# Designing a nanobody against a Rickettsia HEAT repeats family protein

Target, a HEAT repeats family protein from Rickettsia: MLVNEEEFKKQPDVINLPEWEKSFYYIINVAHYENYDDAMNCIIKNLNNPEELIQAAALQALGILAYRFSNIKKN

Starting nanobody (both chains are numbered sequentially): QVQLAETGGGLVQPGGARTLSCAASESISNFLAMGWYRQAPGKPRELVAEITKFGRTNYGDSLKGRFTISRDNAANTVNLQMNNLAPEDTALYYCNARRYTTGGRQEYWGQGTQVTVSS

Folding the sequences together gives this model.
Amino acid sequence: MLVNEEEFKKQPDVINLPEWEKSFYYIINVAHYENYDDAMNCIIKNLNNPEELIQAAALQALGILAYRFSNIKKN
Amino acid sequence: QVQLAETGGGLVQPGGARTLSCAASESISNFLAMGWYRQAPGKPRELVAEITKFGRTNYGDSLKGRFTISRDNAANTVNLQMNNLAPEDTALYYCNARRYTTGGRQEYWGQGTQVTVSS
């Protein structure tokens, strides 16, 4: 289950970032720390987001997730 | 280690203009955002302007309309054009750059360049 985005945005290292960066960082954080299925679902929802910065976050997150789980596919 | 180098500071008369430049030791395309912060003596550091790799800009609340941030990919710099300078703009101006990697959020600062507006 994904970390709640509103709670993420209130964390000390996030709360003072610009709003666009809070959203970007949330998606990146999902790719770093959530399980594969939850992270992939979040990424897929954002790959065609009309906001260019959010689309970029999803693309970068996809690369992070692929890196984290690359050895799973080899088996 | 990423190095950021500010240039363009100095003394300027009220009403004058100045361009600050920030050069990076690697391609500026490697950063999600770059920008300028400033700190006057006895005051907290504040955002002046930032620009993302996609060209989106944000300005500090009191600074809109007088300052313009831009990227120069050919020179590999991020530039701050400051117009109609006033004594309250006197501060140490810092370049900032940030990106996200497998190691998390990475943030870099220059040493700063002094802008002094004489009254």

All structures and outcomes here are computed predictions, and none has been measured in an assay.

## The CDR2 and CDR3 loops

Might R56Y, in the binder's CDR2, be expected to weaken binding? No, binding should be similar. Neither the charged arginine nor the aromatic tyrosine gives a reliable docking position, so the starting design remains the parent, the design that new variants are built on and compared with.

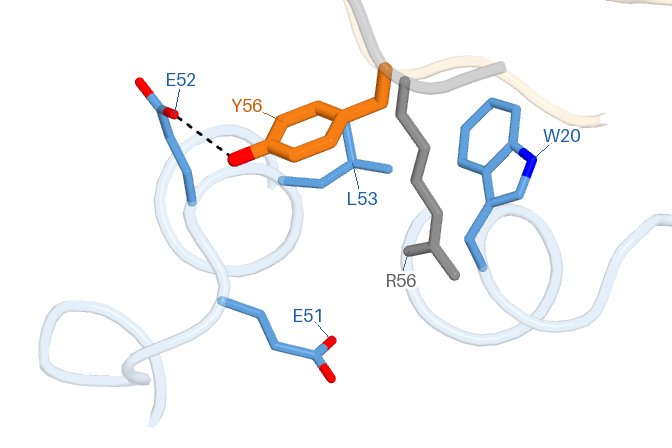
R56Y near target W20, E51, E52 and L53, with the old side chain gray, the new one orange and target residues blue. The close-ups each come from a single predicted structure, whose polar contacts are dashed; some don't hold up in repeat predictions, and the text doesn't count them.

What is the expected affinity change for Y100E, in CDR3? A decrease. An aromatic ring gives way to a negative charge, but neither design docks convincingly, so contacts cannot explain the drop.

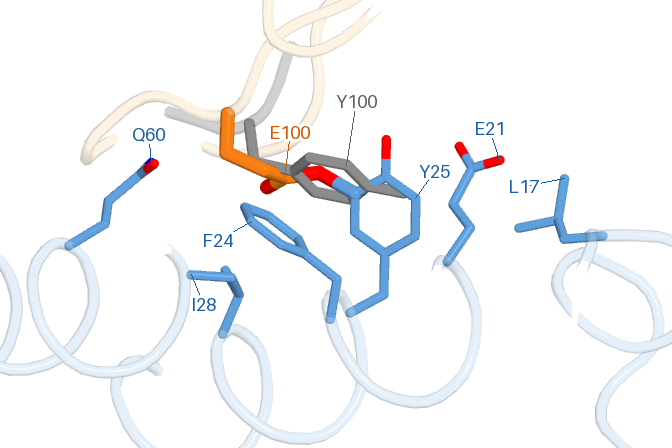
Y100E with target E21, F24, Y25 and I28.

Does Y100H make a better predicted binder? No, a worse one. Histidine keeps a ring, though a smaller, more polar one. Docking is again uncertain, and the tyrosine stays.

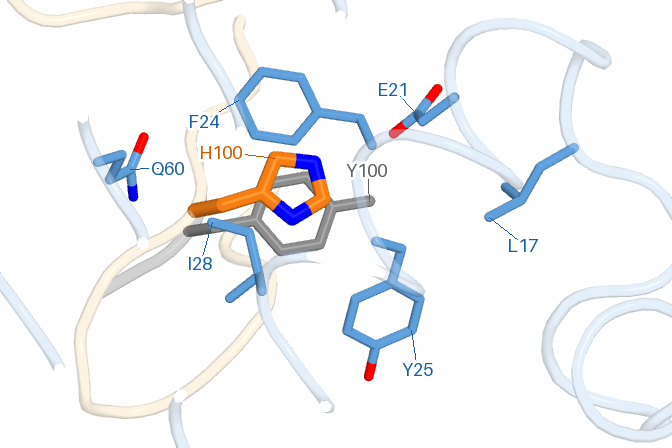
Y100H with target E21, F24, Y25 and I28.

With F54M+R98H+R105H, is the modelled binding stronger or weaker? Weaker. CDR2 loses an aromatic ring and CDR3 loses two positive charges. With no dependable model of the complex, no single mutation can be blamed.

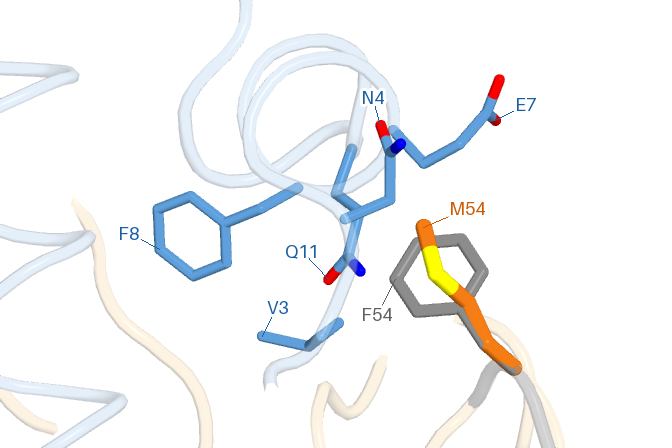
F54M near target E7, F8 and Q11, with the old binder laid onto the new pose.

Is T52V, in CDR2, predicted to be a favourable change? Yes. The binder now docks in a defined way, with V52 against target W20 and L53. Valine has a methyl where threonine has a hydroxyl, which probably suits these hydrophobic neighbours. This variant becomes the parent.

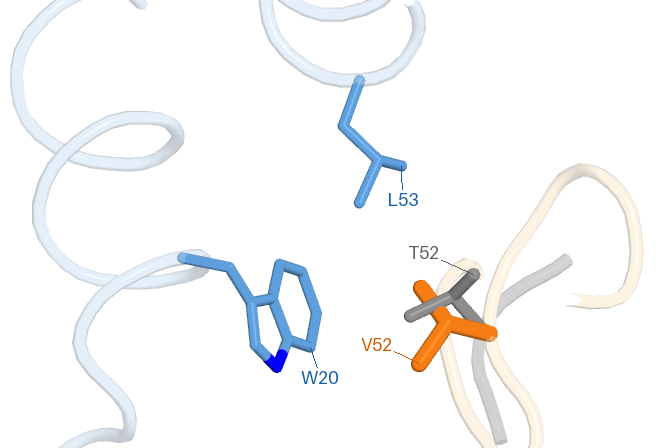
T52V with target W20 and L53.

## CDR3 and the target's helices

Might G104F be expected to bind more poorly? Yes. The parent's CDR3 glycine only grazes target H32, and with phenylalanine the docking becomes uncertain. The ring may be too bulky, or the loop may need glycine's flexibility.

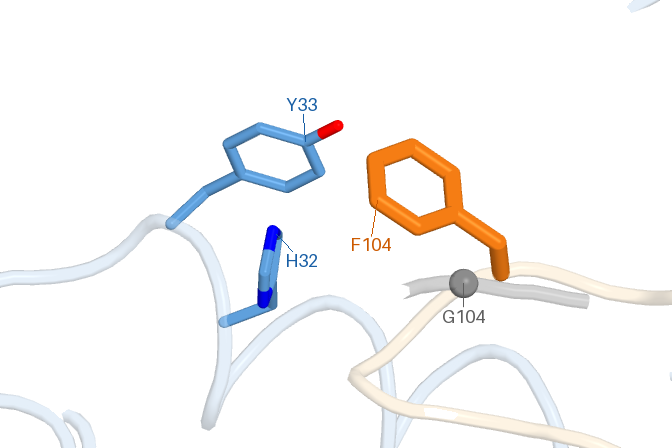
G104F with target H32 and Y33.

How is affinity expected to change with T102L? It increases. Both threonine and leucine at this CDR3 position rest against target I64 and Y67, but the larger, fully nonpolar leucine plausibly covers them better. T102L joins the parent.

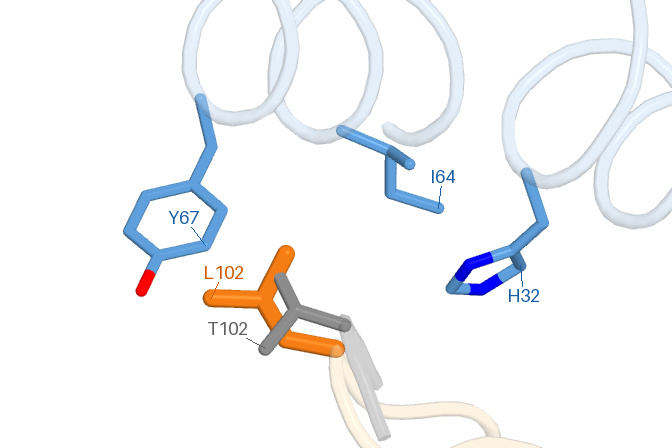
T102L with target H32, I64 and Y67.

Does R105L improve the binder in the model? No, it makes it far worse. The CDR3 arginine lies along target L17 and Y25 and forms a salt bridge with target E21. Leucine cannot pair with that acid, a likely reason the variant has no well-defined binding position.

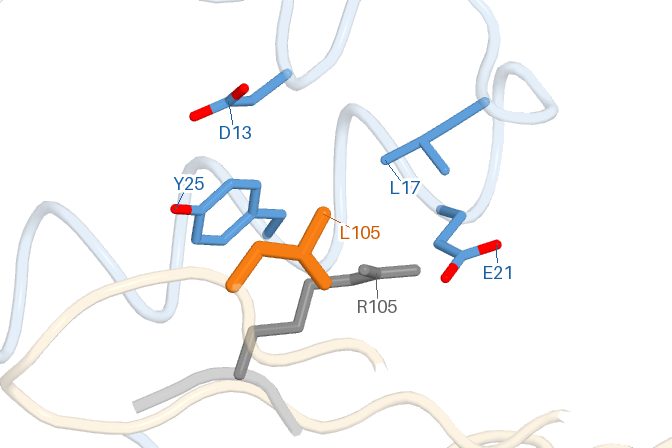
R105L with target L17, E21 and Y25.

Would R98E give a stronger or weaker predicted binder? Much weaker. R98, also in CDR3, presses against target E21 and forms another salt bridge with it. Glutamate would turn that attraction into repulsion, and the docking is no longer reliable.

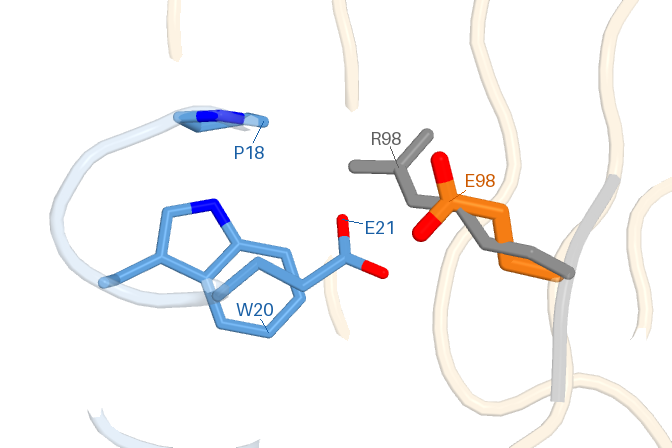
R98E near target P18, W20 and E21, with the variant laid onto the earlier design's pose.

## CDR2 near target E52

Does the model count F54N as favourable for binding? Yes. The binder's phenylalanine sits against target E52, L53 and A56, whereas asparagine gives up that packing and hydrogen bonds to E52. A polar side chain may be the better neighbour for this acid. F54N is carried forward.

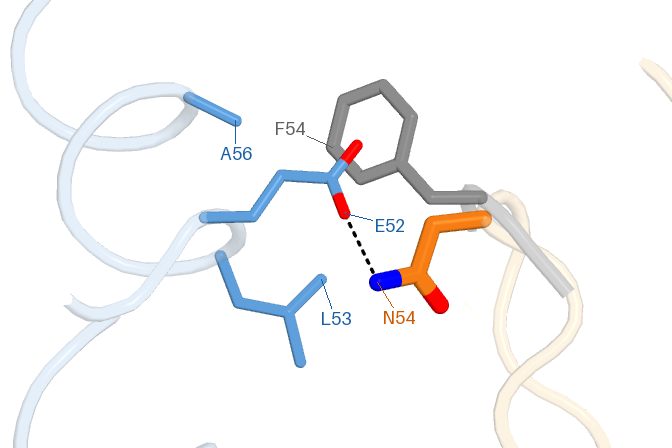
F54N with target E52, L53 and A56.

## CDR3 between target E21 and H32

Should we expect poorer binding from Y100F? Yes, far poorer. Both rings nestle against target E21, F24, Y25 and I28, and both residues make a backbone hydrogen bond with target Q60. Phenylalanine, however, lacks the hydroxyl that bonds to E21, and binder N54 also loses its bond to target E52. Since the ring contacts survive, the hydroxyl appears important, consistent with glutamate and histidine also falling short of tyrosine.

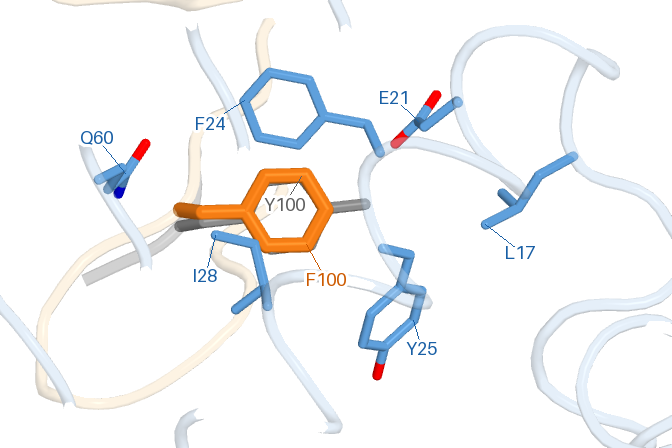
Y100F with target E21, F24, Y25, I28 and Q60.

What affinity change is predicted for R98L+T101N+R105W? A large decrease. In the parent, both CDR3 arginines pair with target E21, and T101 makes a backbone hydrogen bond with target H32. The variant has no convincing docked position. Losing both salt bridges is a likely cause, though the three effects cannot be separated.

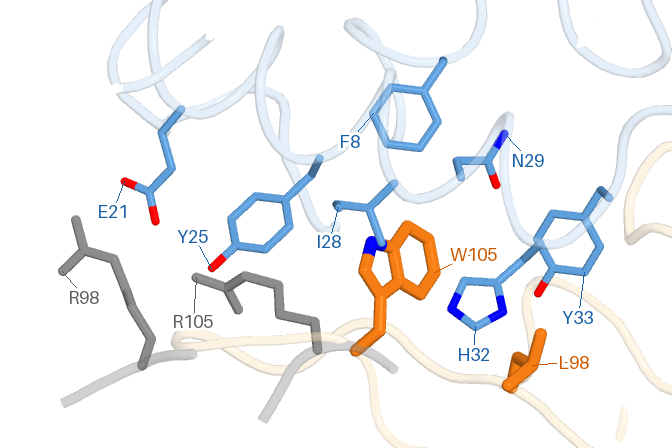
R105W and R98L with target residues including E21, Y25, I28 and H32.

Is G104S expected to make a better binder? No, a far worse one. Serine loses glycine's light touch on target H32. Binder L102 gains a backbone hydrogen bond with H32, while binder N54 loses its bond to target E52. These shifts hardly explain so large a drop. As both serine and phenylalanine fare badly, the loop may need a backbone shape that glycine adopts most easily.

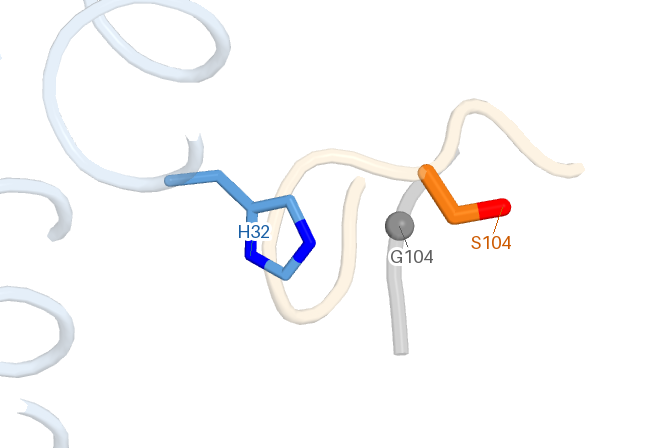
G104S with target H32.

## CDR1 and CDR2 around target W20

With L32M, in CDR1, is predicted binding stronger or weaker? Neither. Methionine covers target W20 and F24 as leucine does, so either hydrophobic side chain seems to serve. The variant also places binder E50 close to target E21, a potentially repulsive pairing. The parent is unchanged.

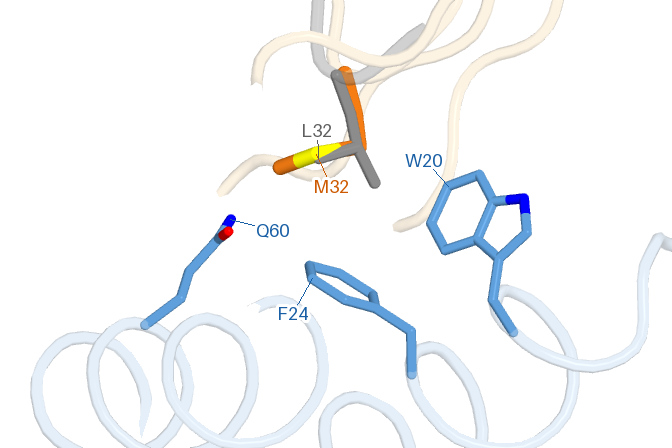
L32M with target W20, F24 and Q60.

Is L32M+E50D+N58S a favourable combination in the predictions? Yes, and it becomes the parent. M32 again covers target W20 and F24. In CDR2, the shorter D50 keeps glutamate's hydrogen bond to target W20 and adds packing on target P18, while S58 brushes both P18 and W20, where asparagine only brushed W20.

The binder's framework joins in too: Y37 rests on target N16 and hydrogen bonds to its backbone, and L47 meets target P18. Meanwhile, binder N54 loses its bond to target E52, binder R98 its packing on target E21, and binder L102 its contact with target Y67. Shorter CDR2 side chains may let the target's N16 to P18 loop come closer. L32M alone is neutral, but no single mutation can take the credit.

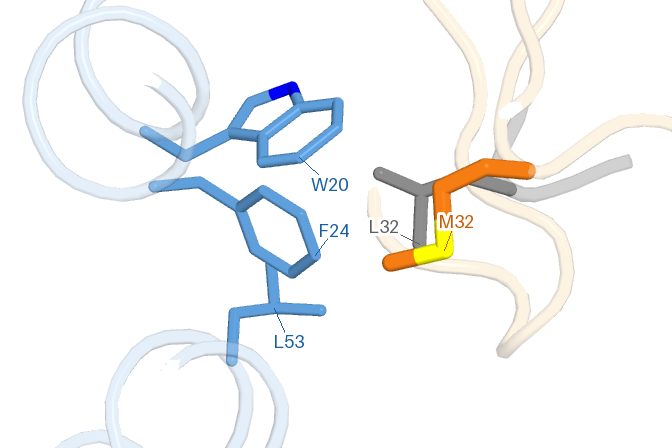
L32M with target W20, F24 and L53.

## The tip of CDR3

Might L102I be expected to bind more poorly? No, about as well. Leucine now touches target G63 and I64, while isoleucine touches I64 and Y67. This patch seems to accept either hydrophobic shape, and the parent keeps leucine.

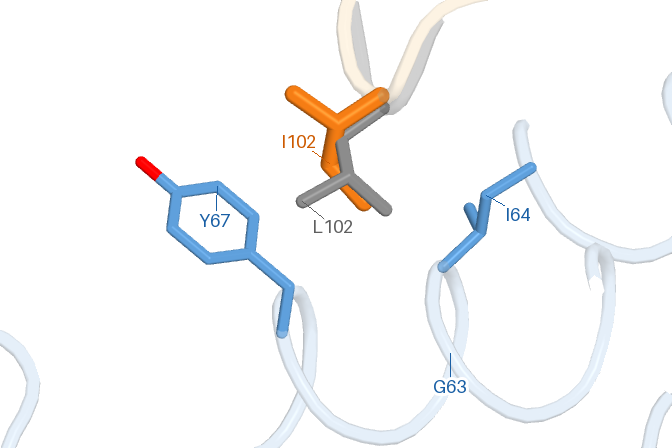
L102I with target G63, I64 and Y67.

What is the expected affinity change for G103A? None to speak of. Alanine, like glycine, only skims target H32, and binder L102 regains contact with target Y67. There is apparently room for a methyl group here, but without a gain it is not adopted.

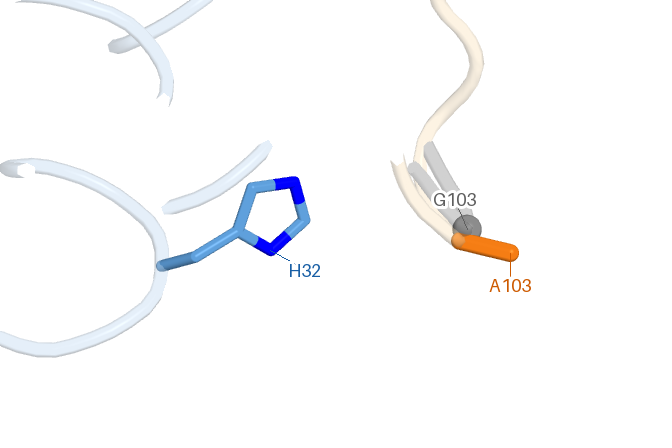
G103A with target H32.

## CDR2 beside target W20 and L53

Does D50G make a better predicted binder? No, a far worse one. Glycine gives up aspartate's packing on target P18 and its hydrogen bond to target W20, and binder R105 loses its salt bridge with target E21. New packing by binder S58 on target P18, and by binder R98 on target L17 and E21, does not compensate. Position 50 seems to need a side chain that can bond to W20.

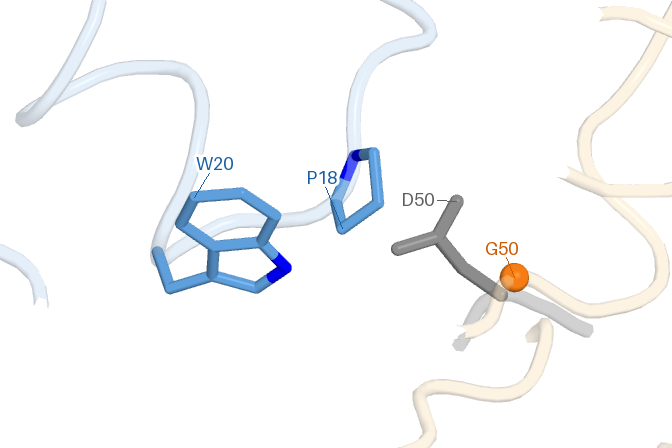
D50G with target P18 and W20.

Would R56K leave modelled binding stronger or weaker? Neither. Arginine forms a salt bridge with target E51 and leans on target L53, while lysine loses the bridge and lies against target W20 and L53. That bridge looks dispensable, or the added packing offsets its loss. The parent keeps arginine.

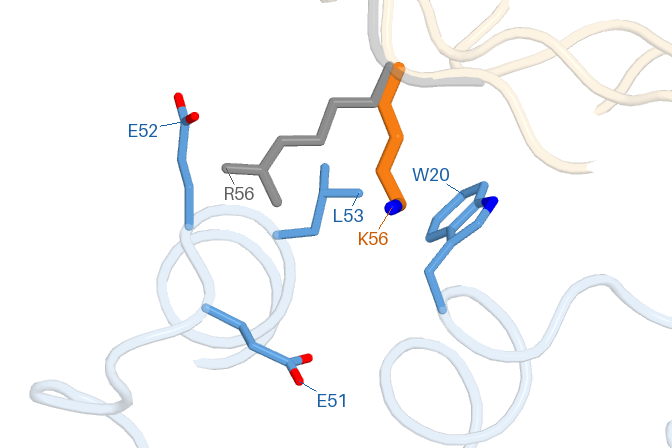
R56K with target W20, E51, E52 and L53.

## What the target wants from a binder

The best design carries L32M+E50D+T52V+F54N+N58S+T102L. It is predicted to bind far better than the start, with a confidently modelled interface.

Final sequence: QVQLAETGGGLVQPGGARTLSCAASESISNFMAMGWYRQAPGKPRELVADIVKNGRTSYGDSLKGRFTISRDNAANTVNLQMNNLAPEDTALYYCNARRYTLGGRQEYWGQGTQVTVSS

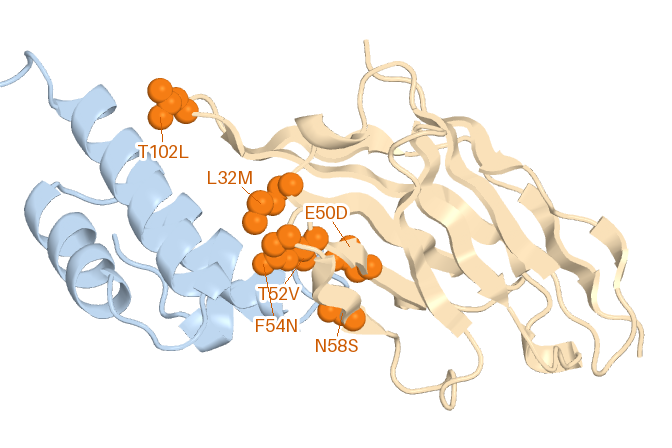
The whole final complex, with the target pale blue, the binder pale orange and side chains that differ from the start as orange spheres.

The predictions favor surrounding target E21 with binder R98 and R105 for salt bridges and Y100 for a hydrogen bond, with the tyrosine ring against target F24, Y25 and I28. Around target W20, they favor nonpolar side chains at binder positions 32 (methionine or leucine) and 52 (valine), alongside binder A33, and a hydrogen-bond acceptor such as aspartate at 50. Binder position 102 suits leucine or isoleucine against target I64, and framework residues Y37 and L47 extend the interface to target N16 and P18.

At the edge, the models prefer asparagine to phenylalanine at binder position 54, although its hydrogen bond does not persist. They tolerate lysine at 56 and alanine at 103. They argue against replacing the binder's R98 or R105, removing the Y100 hydroxyl, cutting position 50 back to glycine, or adding a side chain to G104.